# Designing a minibinder against a CopG family protein

The target is a ribbon-helix-helix protein of the CopG family, from Enterobacterales.

Target sequence: MSKSRISVTLTPEIDEMLEQVSRSQNISKSHAIRRAFALLQIAEEERQKGRELGIIKDEGGSLKAVGKIVGINRG

Starting binder: GEELETIDVEITPEDVEEVKAEFEEVEVEEPAEVEEVEVVLEPDEYHAFIMVKAPGKSRVLVPRPGKSKRILDNIRLAQKILRYNFQ

Here is the predicted structure of the unmutated complex.
Amino acid sequence: MSKSRISVTLTPEIDEMLEQVSRSQNISKSHAIRRAFALLQIAEEERQKGRELGIIKDEGGSLKAVGKIVGINRG
Amino acid sequence: GEELETIDVEITPEDVEEVKAEFEEVEVEEPAEVEEVEVVLEPDEYHAFIMVKAPGKSRVLVPRPGKSKRILDNIRLAQKILRYNFQ
Repeated sequence: MSKSRISVTLTPEIDEMLEQVSRSQNISKSHAIRRAFALLQIAEEERQKGRELGIIKDEGGSLKAVGKIVGINRG
Repeated sequence: GEELETIDVEITPEDVEEVKAEFEEVEVEEPAEVEEVEVVLEPDEYHAFIMVKAPGKSRVLVPRPGKSKRILDNIRLAQKILRYNFQ
């Protein structure tokens, strides 16, 4: 795997979310951004294999896919 | 208006492995049709997952116990950042 650099502009809303995540996960804002984009990298790697990021729900003891998450790809 | 702050970060392979460790591989039933969703703020009945595309059943990555909210919050953060910064 290779390193990736990103530049993030902090709107008030994004900064508030970062503070919330930073506090709840006990990590820096920079670390929270890195975790978010690491997740996107994982999702993209899996999408190249024909998988999608989605939502599952436990229904009667079995796990079922109930939705696919949109708005997580660049472009 | 003031200018907005910018943070530069470098995502490393170690960051990717850190997040991957919060998942486990499980088998799920894939319905014939799934709904596209925005990630919501509401209760814990949902789990973020990465799904293997295969007939009938899929082996997918799901958050380990206690990690669902962390992963969901990371997704929401990423979506918001992408929407504003990279539309």

All structures and outcomes here are computed, not measured in experiments.

## Round 1

Binder I50 grazes target E52 and L53, and binder N74 hydrogen-bonds to target Q25. Binder L82 meets target L40, I72 and R74, the last also touched by binder F86. Does the variant with I50L, N74L, L82A and F86V retain less predicted affinity than the starting design?

No, it retains about the same. L50 reaches target E46 and L53, and L74 meets target R35 and A36, while A82 and V86 make little contact. Gains may offset losses, and the start remains the running best.

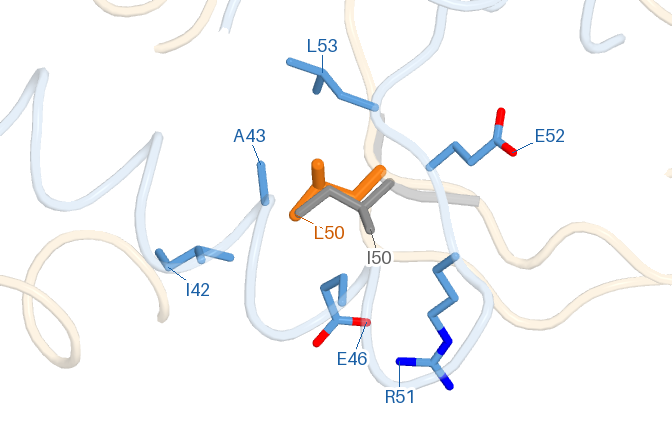
I50L near target E46, E52 and L53, with the old side chain gray, the new one orange and target residues blue. Only one of the repeated predictions is pictured each time, with dashes for its possible hydrogen bonds; the text counts only contacts that most of the models share.

## Round 2

Binder E5 lies against target L10, their backbones hydrogen-bonded, and binder P31 rests on target A65. With E5S and P31I, would the binder be expected to hold on more firmly?

No, about as firmly as before. I31 only brushes target A65, but S5 keeps the backbone bond, which probably matters more than its side chain.

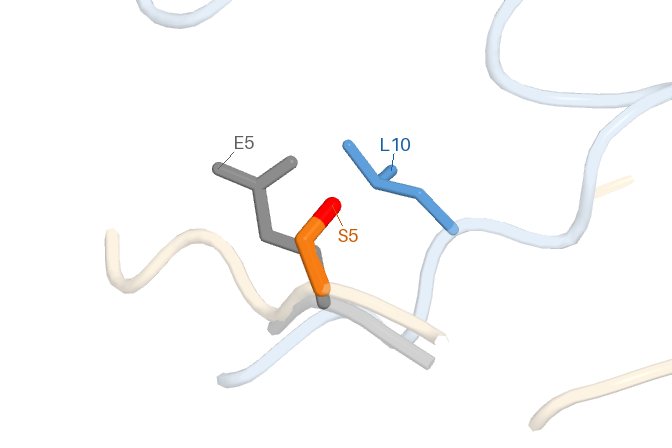
E5S beside target L10.

## Round 3

Binder V19 nestles among target R35, A38, L39 and I42, and binder E36 forms a salt bridge with target K68. Binder E17 and V52 skim target M1 and R51, respectively. Is predicted binding improved by E17Y, V19A, E36Q and V52A?

It appears not; little changes. None of the new residues makes substantial contact, and binder E22 loses its bridge to target R35. These salt bridges seem dispensable, though new contacts elsewhere may compensate.

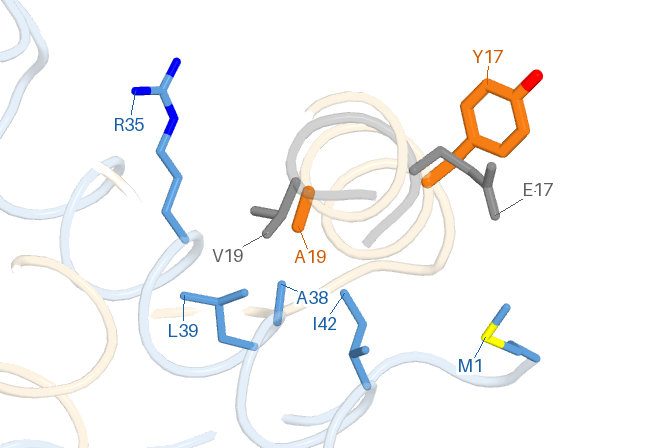
V19A and E17Y with target M1, R35, A38, L39 and I42.

## Round 4

In the binder's second helix, L77 touches target L18, A32 and A36, while K80 bridges to target E13 and meets target I14 and M17. Do L77Y and K80P damage modelled binding?

They don't; it is stable. Y77 adds target M17 and V21 and hydrogen-bonds to the backbone of target A32. That may make up for P80, which loses the bridge and generally suits helices poorly.

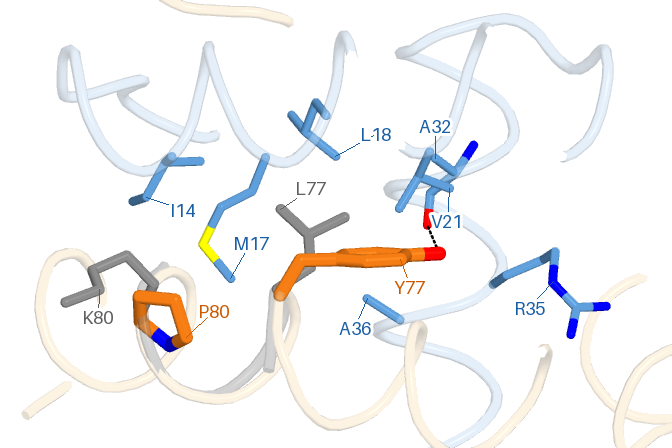
L77Y and K80P among target I14, M17, L18, V21 and A32.

## Round 5

Binder I11 pairs backbones with target S4 and contacts target I6, F37 and A38. Binder M51 pairs backbones with target E52, V52 grazes target R51, and N74 bonds to target Q25. After I11V, M51Q, V52P and N74A, does predicted binding go down?

No, it stays level. V11 keeps only its backbone bond, while Q51 loses its own. P52 finds target G50 and A74 finds target L39, perhaps balancing the losses.

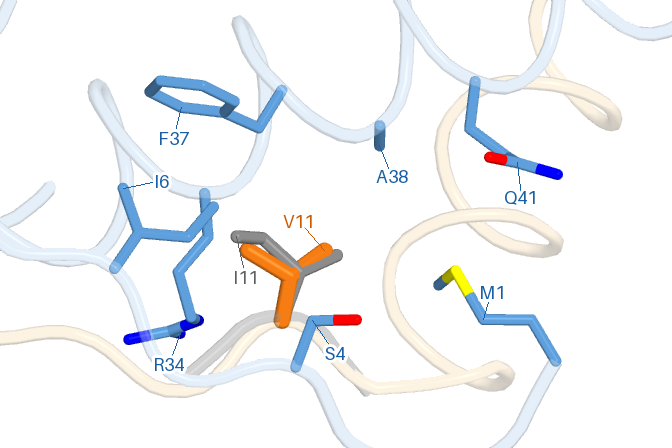
I11V near target S4, I6, F37 and A38.

## Round 6

Binder I11 and N74 still have their original contacts. Binder H47 touches target I56, and Q79 meets target I72 and bonds to the backbone of target V70. Is a variant with I11V, H47I, N74A and Q79K predicted to be at least as good as the running best?

Yes, and it surpasses it, so all four swaps carry forward. I47 makes a hydrophobic contact with target L53, K79 preserves the glutamine's contacts, and binder E25 gains a salt bridge to target R51. Since I11V and N74A also appear in neutral round 5, H47I or Q79K may matter, but neither is isolated.

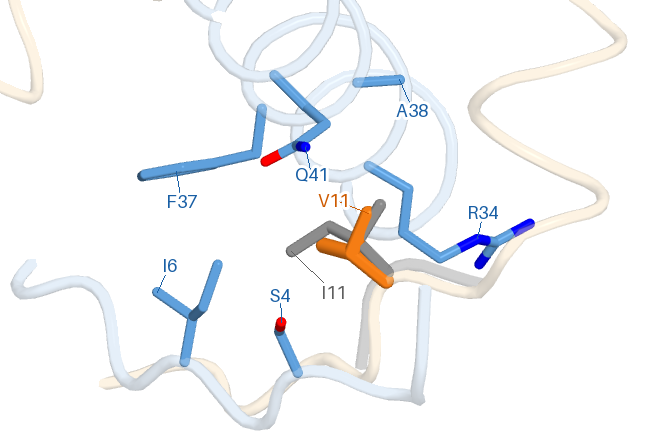
I11V with target S4, I6, R34 and F37.

## Round 7

Binder E10 forms a salt bridge with target R5, and binder L41 leans on target I55. Does the variant with E10F and L41R retain less computed affinity than the running best?

No, it retains about the same. F10 lies against target S4 and R5, possibly replacing charge attraction with surface contact. R41 finds no lasting partner, but binder V40 takes over at target I55.

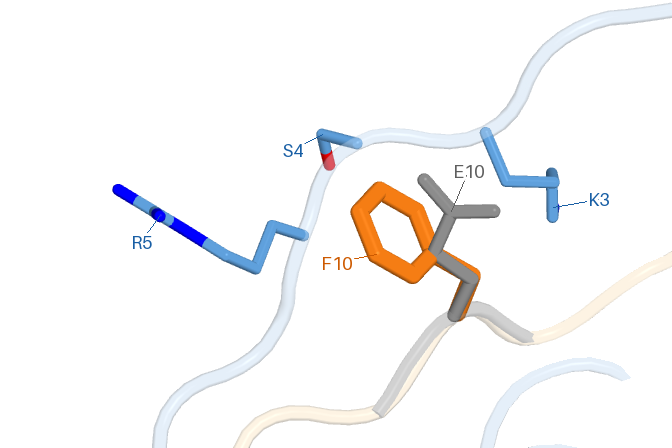
E10F beside target K3, S4 and R5.

## Round 8

Binder V11 and K79 bond to the backbones of target S4 and V70, respectively. Binder I47 touches target L53, and M51 touches target G50 and R51. With V11I, I47F, M51D and K79E, would the modelled grip be firmer?

No, it would be weaker. I11 and F47 find hydrophobic partners, but D51 makes little contact and E79 loses the bond to target V70. Acidic side chains may suit these sites poorly, though any of the four swaps could contribute.

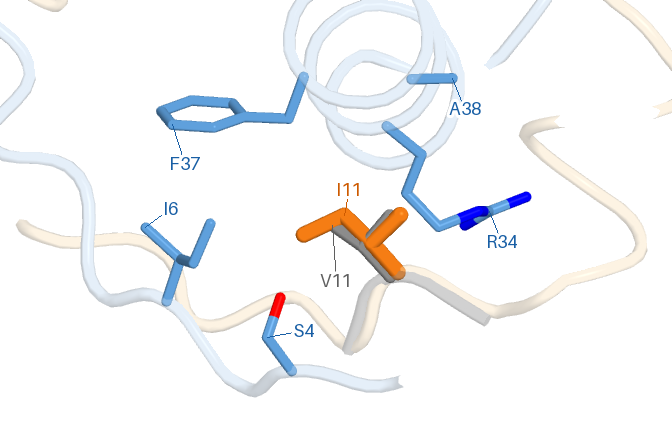
V11I among target S4, I6, R34 and F37.

## Round 9

Binder K20 touches target I42 and bridges to target E45, while binder A78 sits against target A36 and L40. Do K20R and A78S improve predicted binding?

It appears not; the result is much the same. R20 keeps the bridge and S78 keeps both neighbours, probably because charge and small size, respectively, are conserved.

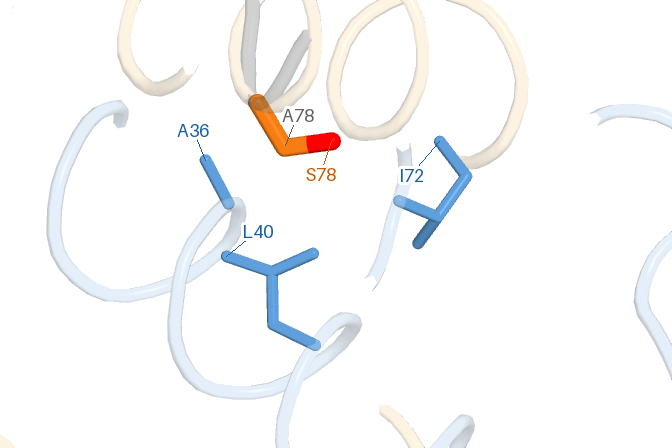
A78S near target A36, L40 and I72.

## Round 10

Binder E29 makes backbone bonds with target L63 and A65, D44 with target D58, and R59 with target R51. Binder E36 contacts target K68 and V70. Do E29R, E36Y, D44S and R59M damage computed binding?

They do; it suffers. Y36 keeps its neighbours and R29 bonds to target S62, but all those backbone bonds disappear. Their combined loss is a plausible cause.

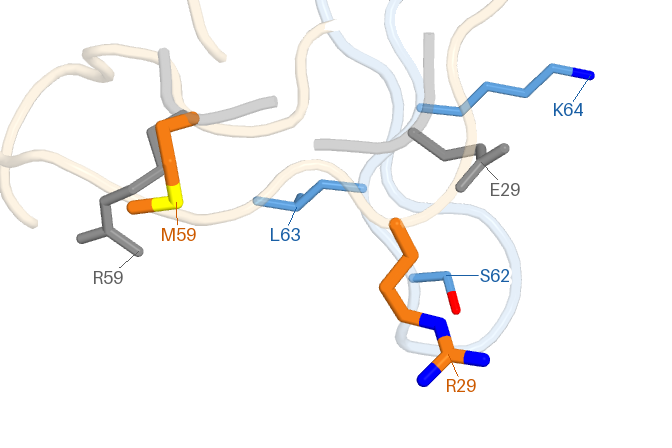
E29R and R59M, with target S62, L63 and K64.

## Round 11

Binder E10 bridges to target R5, and binder K80 to target E13. Binder V40 skims target I55, and D44 contacts target K57 and D58. After E10T, V40F, D44E and K80R, is binding expected to drop?

No, it holds level. T10 gives up its bridge and F40 remains peripheral. E44 keeps the backbone bond to target D58 and R80 keeps the lysine's contacts, which may explain the tolerance.

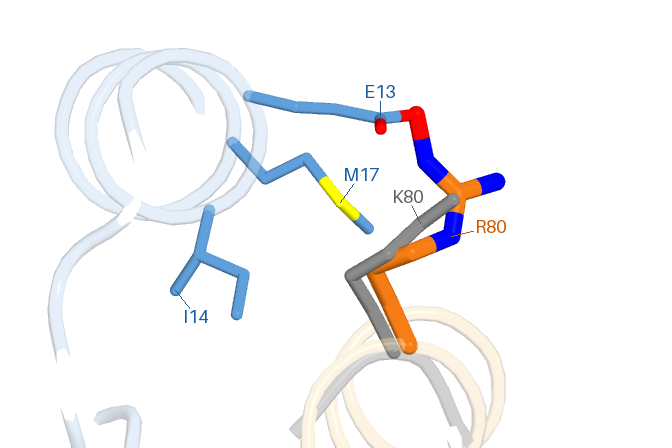
K80R with target E13, I14 and M17.

## Round 12

Binder L4 rests on target T9 and T11, and binder I75 on target L39 and L53. Is the variant with L4W and I75M predicted at least to equal the running best?

Yes, it matches it, without replacing it. W4 adds target P12 and M75 adds target I69, so extra contact here apparently brings little benefit.

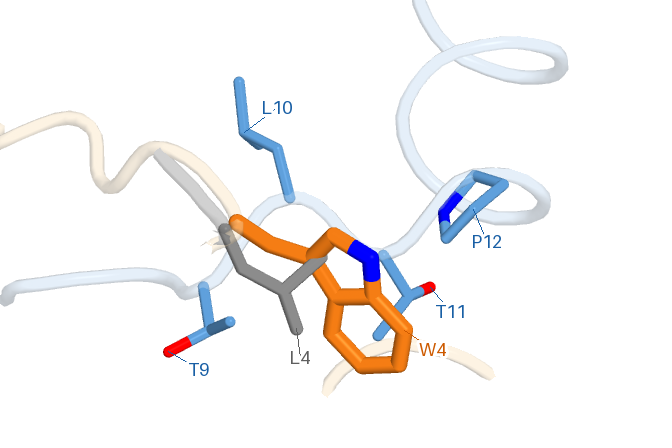
L4W along target T9, L10, T11 and P12.

## Round 13

Binder E30 lightly touches target A65, while binder I75 still meets target L39 and L53. Does the variant with E30Q and I75A retain less predicted affinity?

No, it holds more and becomes the running best. Q30 settles against target A65, while A75 only brushes its neighbours. Removing a charge or relieving crowding might help, but the contacts offer no clear explanation, and the swaps are not tested separately.

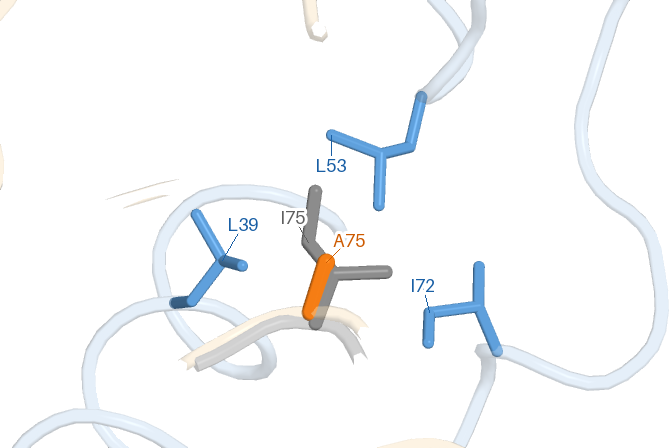
I75A near target L39, L53 and I72.

## Round 14

Binder E18 hydrogen-bonds to target H31 and bridges to target R35, and binder Y84 lies on target T9 and T11. With E18R and Y84F, would the modelled hold be firmer?

No, about as firm as before. R18 has no stable partner, and F84 shifts to target E13 and I14. A new bond from the backbone of binder R70 to target R35 may help compensate.

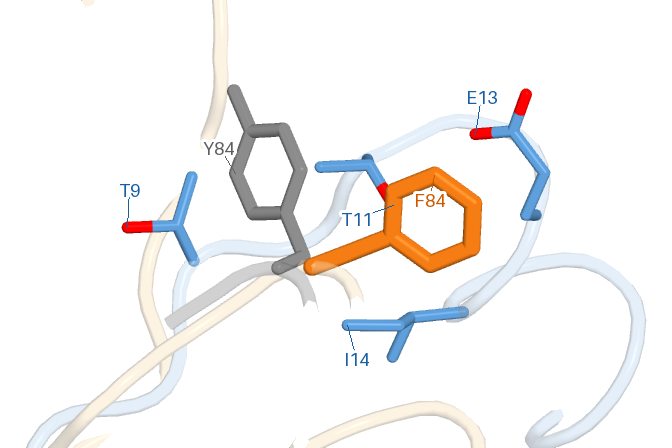
Y84F with target T9, T11, E13 and I14.

## Round 15

Binder L4 contacts target T9 and T11, and binder E5 pairs backbones with target L10. Are L4F and E5P predicted to improve the binder?

It appears not; little changes. F4 adds target L10 and P12, and P5 retains a backbone bond. As in rounds 2 and 12, this end seems tolerant of different side chains.

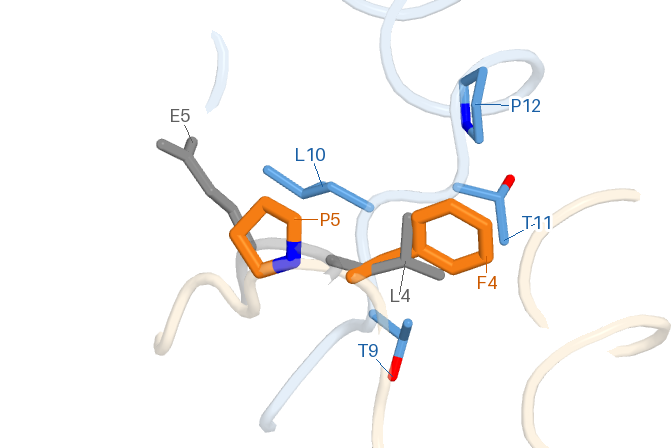
L4F and E5P beside target T9, L10, T11 and P12.

## Round 16

Binder K20 contacts target I42 and E45, and binder M51 contacts target G50 and R51. Do K20R and M51Q harm expected binding?

They don't; it is steady. R20 preserves the salt bridge, and Q51 hydrogen-bonds to the backbone of target G50. Both seem adequate substitutes.

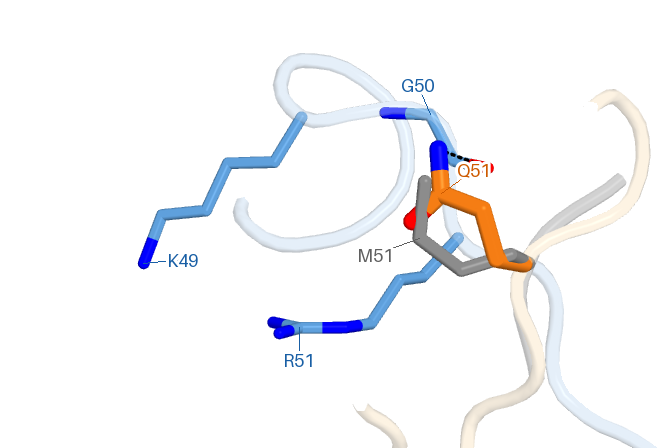
M51Q near target K49, G50 and R51.

## Round 17

Binder V11 contacts target S4 and R34, K20 bridges to target E45, and M51 meets target G50 and R51. Binder A74 grazes target R35, A36 and L39. After V11I, K20L, M51V and A74R, does computed binding fall?

Yes, it falls. I11 gains hydrophobic contacts, but L20 loses the bridge, V51 makes little contact, and binder R74 sits beside the likewise positive target R35. Repulsion is a plausible contributor, since asparagine, leucine and alanine are tolerated there, but it is not isolated.

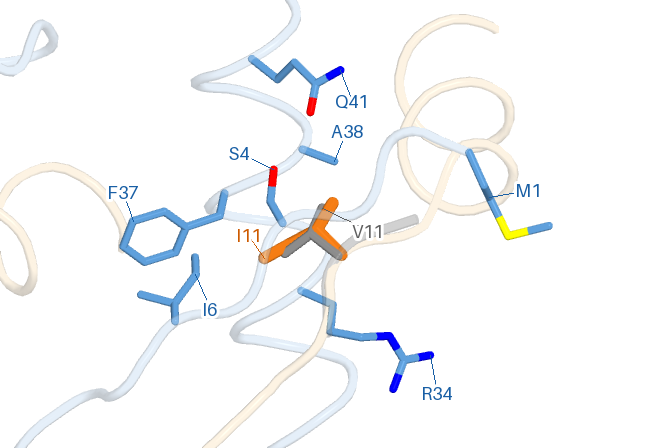
V11I near target S4, I6, F37 and A38.

## Round 18

Binder F49 is surrounded by target L39, I42, A43, E46, R51 and L53. Binder E45 touches target I55 and K57, binder R70 touches target Q25, and binder E27 has no regular partner. Is the variant with E27Q, E45N, F49S and R70K predicted at least to match the running best?

No, it falls far short. S49 leaves the pocket and contacts target G54 and I56, while binder N45 takes over the backbone bond to target D58 from binder D44. Losing the aromatic anchor may let the strand slip out of register, although the other swaps could contribute.

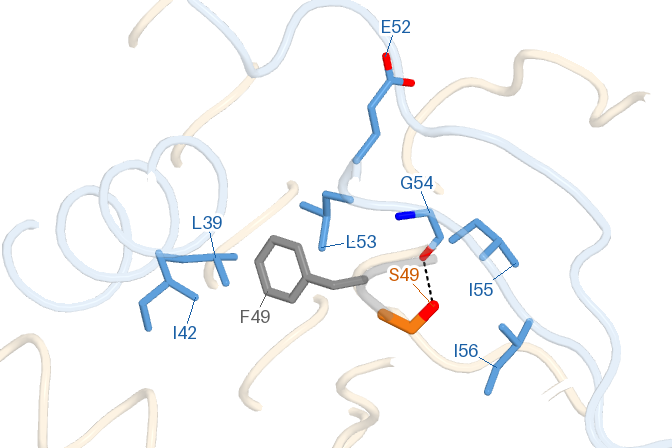
F49S with target L39, I42, L53, G54 and I56.

## What this target wants from a binder

The overall best comes from round 13 and carries I11V, E30Q, H47I, N74A, I75A and Q79K. It is predicted to bind far better than the start, with a confidently modelled interface.

Final binder: GEELETIDVEVTPEDVEEVKAEFEEVEVEQPAEVEEVEVVLEPDEYIAFIMVKAPGKSRVLVPRPGKSKRILDAARLAKKILRYNFQ

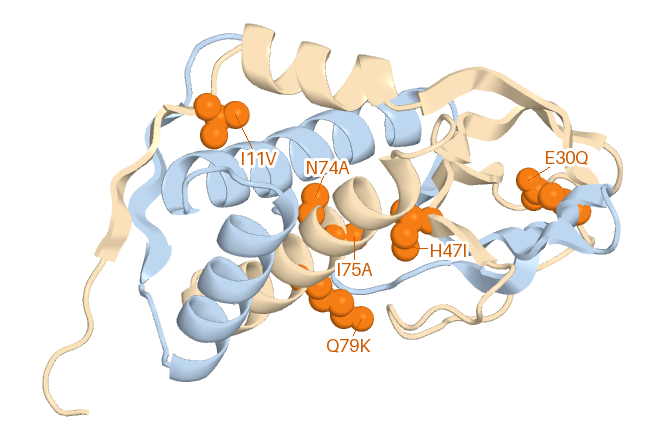
The whole final complex, with the target pale blue, the binder pale orange and side chains that differ from the start as orange spheres.

The predictions favor extensive backbone pairing. Binder residues 5–11 run along target S4–L10, residues 44–52 along target G50–D58, and residues 29, 35 and 37 along target L63–K68.

The favored design also covers the target's hydrophobic surfaces. Binder F49 supplies an aromatic ring, and binder I7, V9, L77 and I81 supply aliphatic side chains, though of these four only L77 is varied. The predictions accept a small residue at binder position 78 and either lysine or arginine at position 20, opposite target E45. As a set, they favor valine at binder position 11, glutamine at 30, isoleucine at 47, alanine at 74 and 75, and lysine at 79.

Added bulk at binder position 4 brings no predicted gain. The features to avoid are inferred from grouped swaps: a small polar residue at binder position 49, a positive charge at 74, acids at 51 and 79, and changes that disrupt several backbone bonds at once.